# Nanobody substitutions against a PqqD family protein

The target is a PqqD family protein from an Oscillospiraceae bacterium.

Target sequence: MKLKYNFVMNKVADKTVAVAVGDDLANFGGFIKMNDTGAFIFGLLKKDITKEEIINAVMNEYEGVTKPEAEASVSEFLDQLKQSDVIE

Starting nanobody, numbered sequentially: QVQLQESGGGLVQPGGSLRLSCAASGLSISYFSMSWYRQAPGKERELVATTSASGGSTQYADSVKGRFTISRDNAKNTVSLQMNSLKPEDTAVYYCNLLQKGDLADVNYWGQGTQVTVSS

Predicted starting complex, target first:
Amino acid sequence: MKLKYNFVMNKVADKTVAVAVGDDLANFGGFIKMNDTGAFIFGLLKKDITKEEIINAVMNEYEGVTKPEAEASVSEFLDQLKQSDVIE
Amino acid sequence: QVQLQESGGGLVQPGGSLRLSCAASGLSISYFSMSWYRQAPGKERELVATTSASGGSTQYADSVKGRFTISRDNAKNTVSLQMNSLKPEDTAVYYCNLLQKGDLADVNYWGQGTQVTVSS
Repeated sequence: MKLKYNFVMNKVADKTVAVAVGDDLANFGGFIKMNDTGAFIFGLLKKDITKEEIINAVMNEYEGVTKPEAEASVSEFLDQLKQSDVIE
Repeated sequence: QVQLQESGGGLVQPGGSLRLSCAASGLSISYFSMSWYRQAPGKERELVATTSASGGSTQYADSVKGRFTISRDNAKNTVSLQMNSLKPEDTAVYYCNLLQKGDLADVNYWGQGTQVTVSS
């Protein structure tokens, strides 16, 4: 799975905002506002990646996250992105 | 591609009524809360009305309570705003908004806006 569009990501205060760029702006005009964990996962999705690989990357990046917590959080985020036409 | 298109704006006399409609394409609105915002010249964009993704909860700005009604039709992929007893202070560009809140992200879409003018 990966992002459907080319996004630029900018830090605005304590959040990261993603918007589509170039020709993709005409096809995706939404705004995605993410916390640091969301932005980390979003960056991984710039290339084709599996859900299990994302879960492992989250557990390696953040101390104190259990596997069930990472699975739940990653699953909900990916479902959200799919429902919002952000990922394939 | 995702698009939001507002319609139903126009010129109306005080005390009149208008019905705004927002049609979404490229996604299902069933996953999103939907809101109407308005912005008058020289003022900040303000929330007018919102309806939850389930349709079970609605909220209104105090200035429009009892006069405006938000409704959604997931089968037609539309949200509407019935505006009754219109006043000159309701004059603004009205915008449709879709929002999906999540623990890690919020995803927003905005429409282009439709002008409502309430004038004698």

All structures and effects described here are computational predictions, and real binding may differ.

## Mutant 1

Binder Gly102, a CDR3 residue that only grazes target Gln80, changes to Pro. Predicted binding is much weaker than for the starting design, which remains the reference. No reliable complex emerges, possibly because the loop needs a backbone shape that glycine permits.

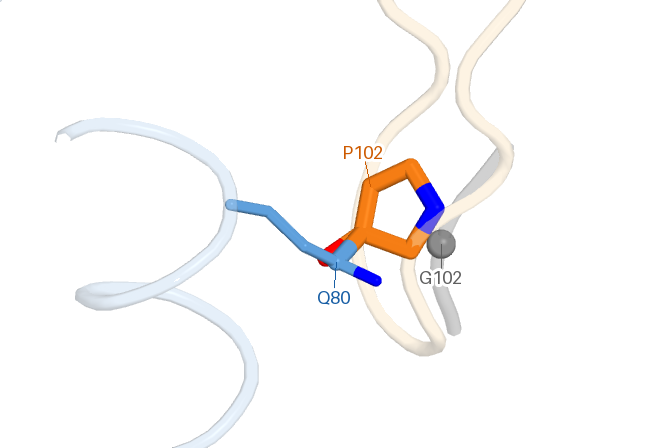
Gly102 to Pro near target Gln80, with the old side chain gray, the new orange and target residues blue. The close-ups each come from a single predicted structure, whose polar contacts are dashed; the text goes by what most predictions agree on, which may be fewer bonds.

## Mutant 2

Lys101 to Ile alters another CDR3 residue at the fringe of target Gln80. The substitution is predicted to be deleterious. Isoleucine makes the same marginal contact, so the interface offers no explanation.

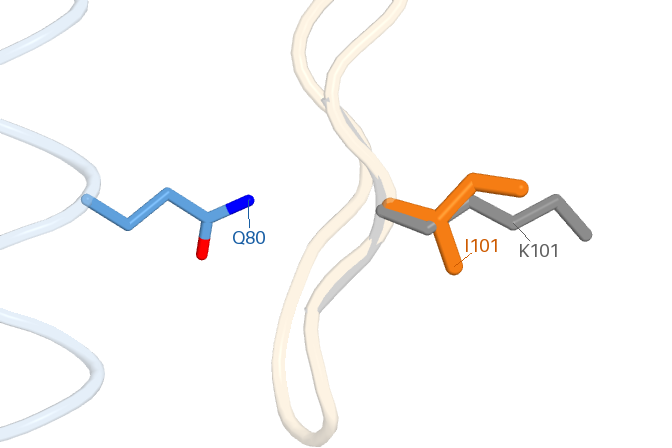
Lys101 to Ile near target Gln80.

## Mutant 3

Tyr31 to Gly in CDR1 accompanies Gln100 to Thr in CDR3. The tyrosine rests against target Gln83, while the glutamine hydrogen-bonds to target Gln80, Gln83 and Ser84. Predicted binding is weaker. Gly31 makes no lasting contact and Thr100 bonds only to Gln80, so either shortened residue could be responsible.

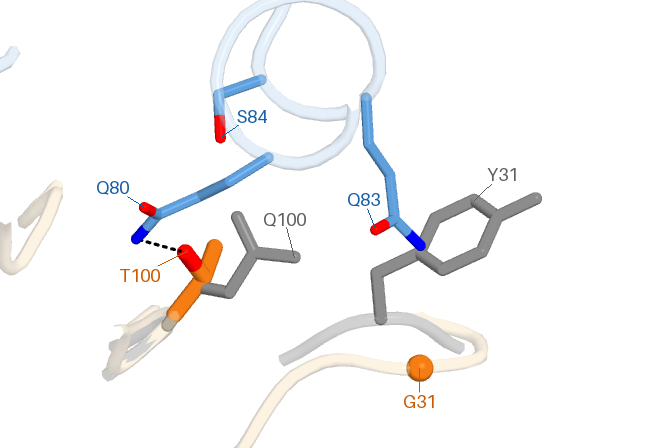
Gln100 to Thr and Tyr31 to Gly, with target Gln80, Gln83 and Ser84.

## Mutant 4

Tyr31 to Thr replaces only the ring lying on target Gln83. This is predicted to be deleterious. Threonine scarcely reaches Gln83, and binder Phe32 loses contact with target Ser84, suggesting that the large ring helps seat CDR1 against this helix.

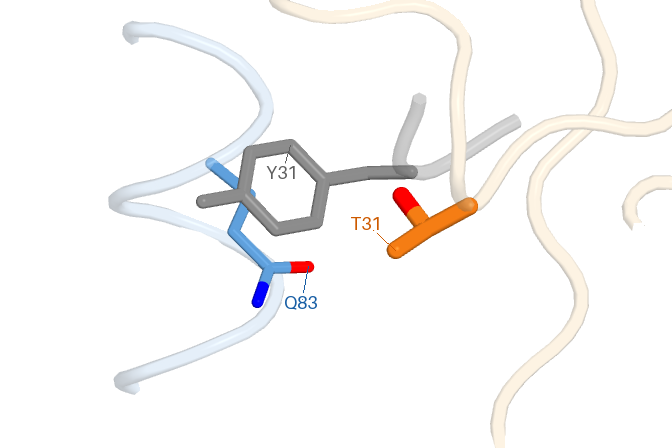
Tyr31 to Thr beside target Gln83.

## Mutant 5

Phe32 to Tyr alters a CDR1 contact with target Ser84, and Gly102 to Leu adds bulk near target Gln80. Predicted binding is far weaker, with no dependable pose. A need for glycine at 102 would fit both this mutant and mutant 1, although Tyr32 may contribute.

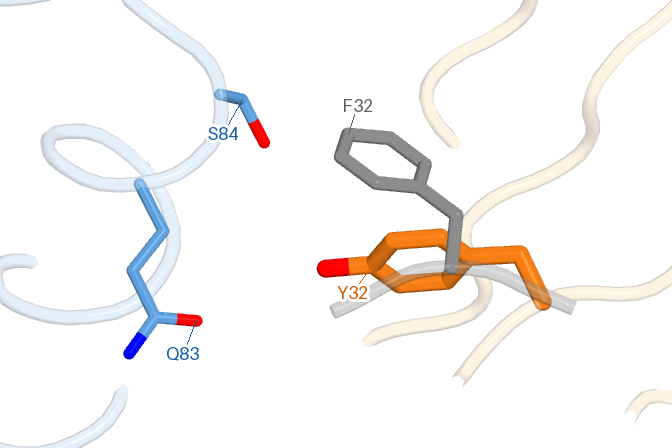
Phe32 to Tyr, with target Gln83 and Ser84.

## Mutant 6

Tyr31 to Asp is paired with Ala105 to Asn. Tyr31 contacts target Gln83, while Ala105 in CDR3 nestles against target Met34 and Phe77. The pair is predicted to be strongly deleterious, and the binder cannot be placed reliably. Asparagine may be too large and polar for that hydrophobic spot, but the Tyr31 ring is also gone.

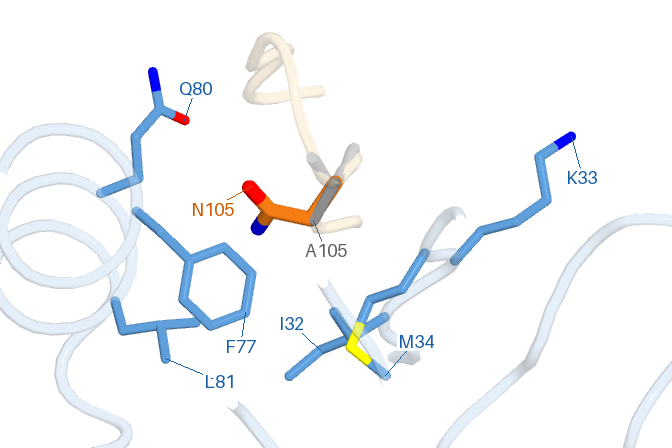
Ala105 to Asn among target Ile32, Lys33, Met34, Phe77, Gln80 and Leu81.

## Mutant 7

The substitutions are Phe32 to Tyr, Gln100 to Gly, Leu104 to Phe and Asp106 to Asn. The original residues respectively touch target Ser84, the Gln80 helix, the Thr37/Gly38/Phe77 patch and the Lys33 backbone. Predicted binding is much weaker. Without a trustworthy pose, the cause cannot be assigned.

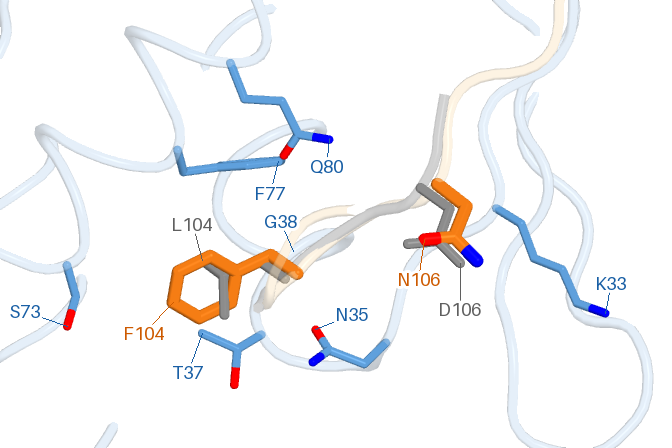
Leu104 to Phe and Asp106 to Asn, with target Lys33, Asn35, Thr37 and Phe77.

## Mutant 8

Lys101, which brushes target Gln80, becomes Leu. Predicted binding is weaker, although the contact is unchanged. As with isoleucine, a hydrophobic side chain may be a poor fit for a position that finds little to pack against on the target.

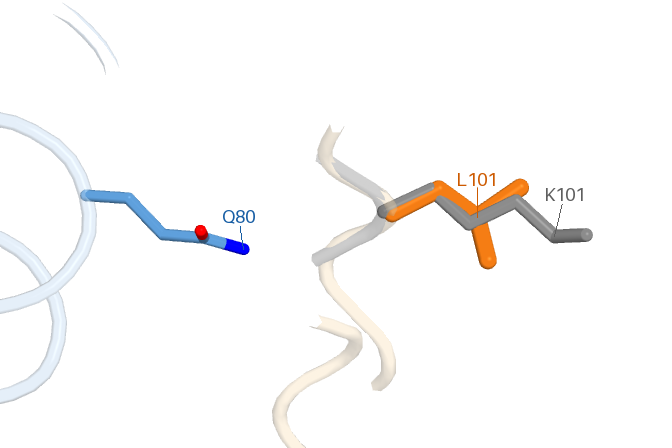
Lys101 to Leu near target Gln80.

## Mutant 9

Gln100 to His changes the partner of target Gln80, Gln83 and Ser84, and Asp106 to Glu lengthens the residue whose backbone pairs with target Lys33. Together they are predicted to be beneficial, and this mutant becomes the reference.

His100 keeps the packing and backbone hydrogen bond with Gln80, and Glu106 keeps the Lys33 pairing. Binder Val107 and Trp110 lose contact with target Gln80 and Phe31, respectively. These contacts do not account for the gain.

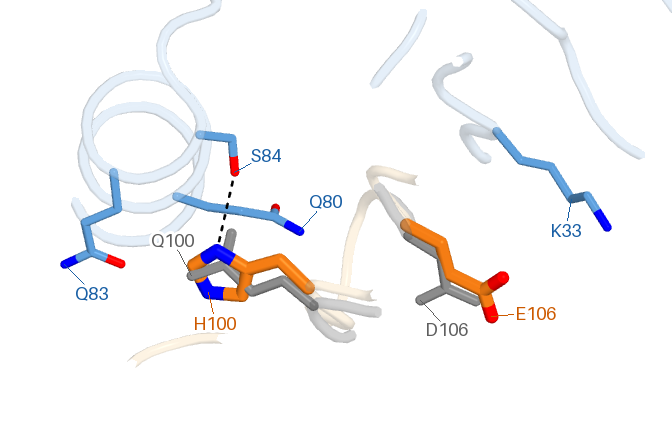
Gln100 to His and Asp106 to Glu, with target Lys33, Gln80, Gln83 and Ser84.

## Mutant 10

Tyr109 to His alters the end of CDR3, where tyrosine lies against target Phe28 and hydrogen-bonds to the target Ser84 backbone. Predicted binding is far weaker. Histidine touches both residues but lacks the bond, and binder Val2, Tyr31 and Phe32 lose their contacts. Despite new contacts at binder Val107 and Trp110, the shorter ring appears to anchor the binder poorly.

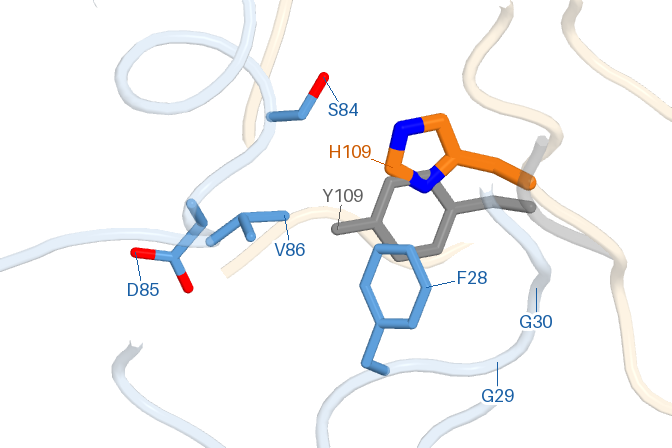
Tyr109 to His, with target Phe28, Gly30 and Ser84.

## Mutant 11

Phe32 to Asn and Tyr109 to Glu remove two rings that contact target Ser84. The combination is predicted to be strongly deleterious. Asn32 only skims target Gln83, and Glu109 touches target Phe28 without bonding to Ser84. A new salt bridge between binder Glu106 and target Lys33 apparently cannot compensate.

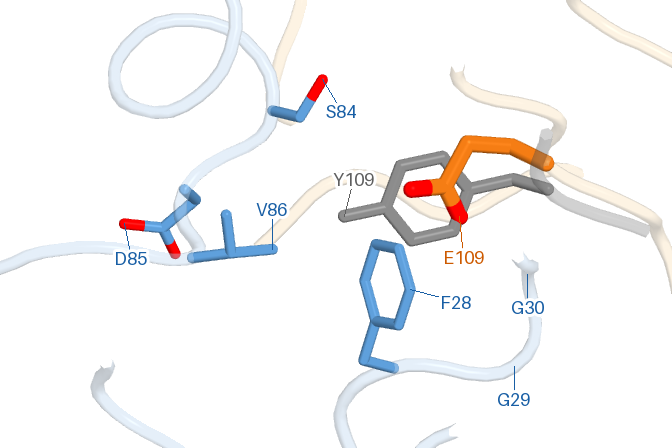
Tyr109 to Glu, with target Phe28, Gly30 and Ser84.

## Mutant 12

Tyr109 to Thr puts a small side chain in place of the ring spanning target Phe28 and Ser84. Again, predicted binding is much weaker. Threonine hardly meets target Phe28 or Gly30 and forms no bond to Ser84. The site probably needs both the aromatic surface and the distant hydroxyl of tyrosine.

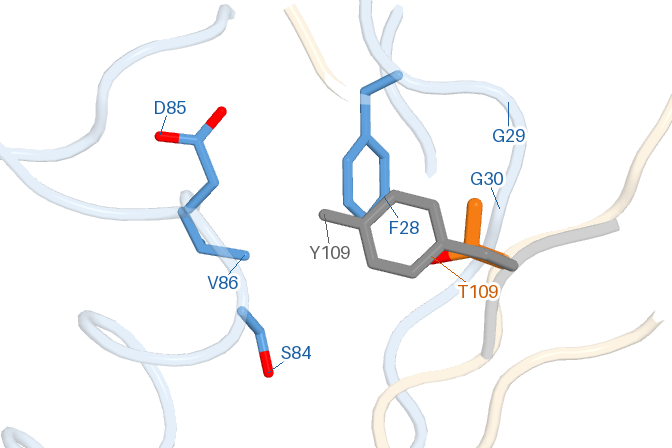
Tyr109 to Thr, with target Phe28, Gly30 and Ser84.

## Mutant 13

Asn108 to Tyr alters a CDR3 residue that touches target Phe31 and pairs with its backbone. Predicted binding is stronger, making this the new reference. Tyrosine preserves both interactions and also reaches target Lys33. Its ring likely covers more of the strand, including the hydrocarbon portion of the lysine.

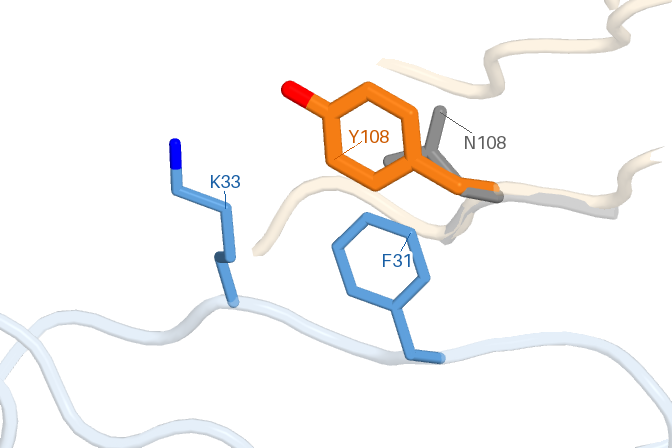
Asn108 to Tyr, with target Phe31 and Lys33.

## Mutant 14

Met34 to Leu in CDR1 and Ser52 to Glu in CDR2, both without steady target contact, accompany Asp103 to Ser and Leu104 to Asn in CDR3. Asp103 sits near the like-charged target Glu76, and Leu104 covers target Thr37, Gly38 and Phe77. Both make backbone hydrogen bonds with target Asn35. The set is predicted to be beneficial, and all four substitutions enter the reference.

Ser103 now hydrogen-bonds to Glu76. Asn104 adds hydrogen bonds to target Asn35 and Ser73 while still touching Thr37 and Phe77. Leu34 and Glu52 remain out of contact. Relieved repulsion and better polar pairing are plausible causes, though no substitution is tested alone.

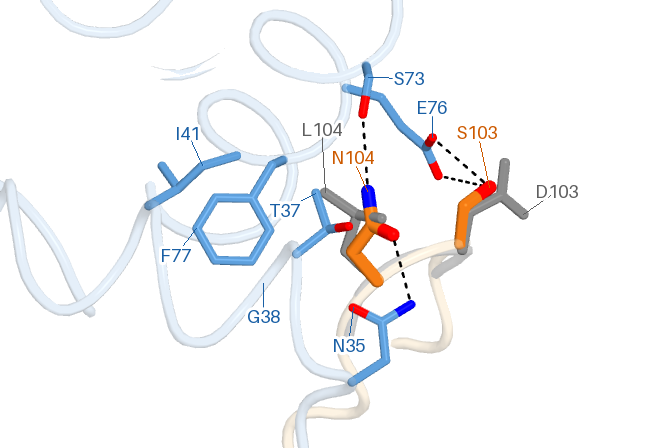
Leu104 to Asn and Asp103 to Ser, with target Asn35, Ser73, Glu76 and Phe77.

## Mutant 15

His100 to Phe and Lys101 to Arg, both near target Gln80, join two reversions, Asn104 to Leu and Tyr108 to Asn. His100 bonds to target Gln83, Asn104 bonds to target Asn35 and Ser73, and Tyr108 reaches target Lys33. Predicted binding is weaker. Those side-chain interactions disappear, while Arg101 remains peripheral. Losing Tyr108 probably contributes, given mutant 13.

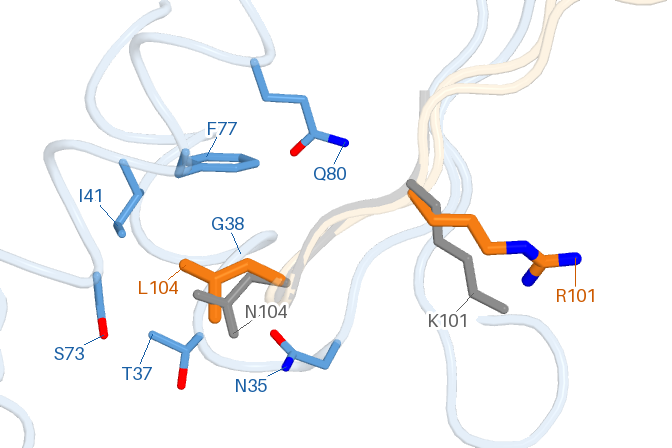
Asn104 to Leu and Lys101 to Arg, with target Asn35, Ser73, Phe77 and Gln80.

## Mutant 16

Ser103 to Gly, Asn104 to Asp, Ala105 to Ser and Val107 to Arg remodel the middle of CDR3. The original residues respectively engage target Glu76, Asn35/Ser73, Phe77 and Ile32/Ser84. The result is predicted to be strongly deleterious, and no credible pose is found. Possible causes include placing an acid near Glu76 and polar groups against hydrophobic residues.

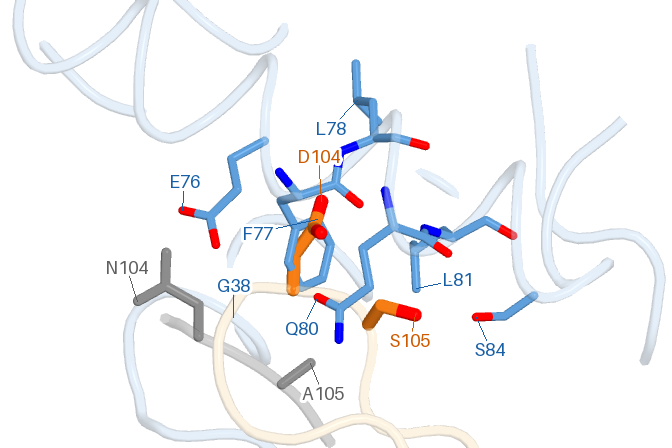
Asn104 to Asp and Ala105 to Ser, overlaid on the reference pose with target Glu76, Phe77 and Gln80.

## Mutant 17

Tyr31 to Thr, Asn104 to Leu, Tyr108 to Met and Tyr109 to Thr replace residues that respectively contact target Gln83, Asn35/Ser73, Phe31/Lys33 and Phe28/Gly30/Ser84. Predicted binding is far weaker. Thr31 gains a hydrogen bond to Gln83, but Leu104 lacks side-chain hydrogen bonds, Met108 misses Lys33 and Thr109 is almost detached. Both threonine substitutions are deleterious alone in earlier predictions, so they likely contribute here.

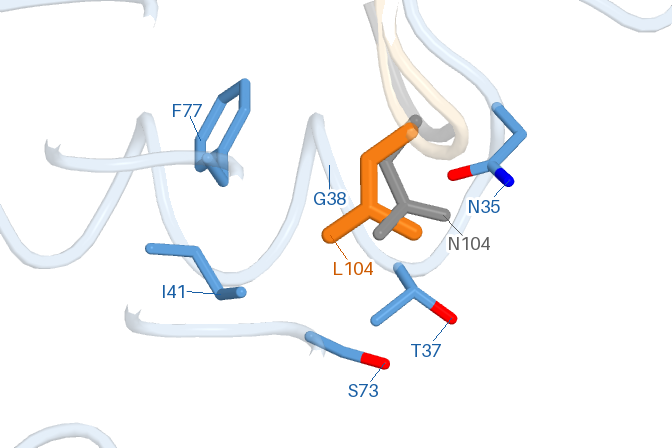
Asn104 to Leu, with target Asn35, Thr37, Ser73 and Phe77.

## Best design and target preferences

Mutant 14 is the best design, with a confidently modelled interface and much stronger predicted binding than the start. It carries Leu34, Glu52, His100, Ser103, Asn104, Glu106 and Tyr108.

Final sequence: QVQLQESGGGLVQPGGSLRLSCAASGLSISYFSLSWYRQAPGKERELVATTEASGGSTQYADSVKGRFTISRDNAKNTVSLQMNSLKPEDTAVYYCNLLHKGSNAEVYYWGQGTQVTVSS

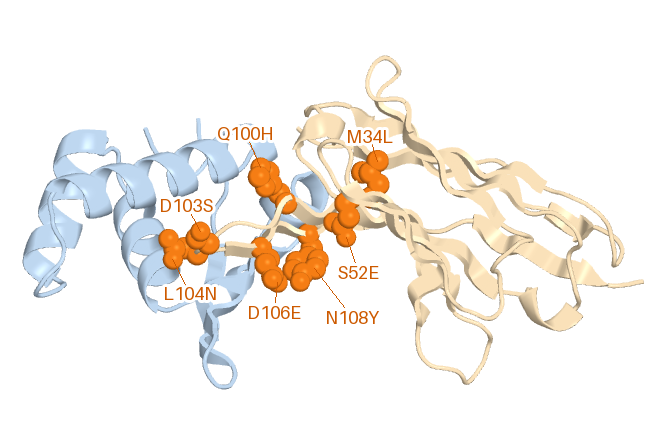
The final complex, with the target pale blue, the binder pale orange and substituted side chains as orange spheres.

The predictions favor a CDR3 whose backbone pairs with target Phe31, Lys33 and Asn35 through binder positions 108, 106 and 104. The best-supported side chains are three binder tyrosines: Tyr109 bridging target Phe28 and Ser84, Tyr108 covering target Phe31 and Lys33, and Tyr31 against target Gln83.

Evidence from combined substitutions favors neutral polar residues at binder 103 and 104, facing target Glu76 and Ser73, and compact hydrophobic residues at 105 and 107, against target Phe77 and Ile32. It also supports keeping binder Phe32 and pairing His100 with Glu106.

The predictions argue against shrinking the three tyrosines, replacing binder Gly102, putting Ile or Leu at 101 and, more tentatively, placing negative charge near target Glu76.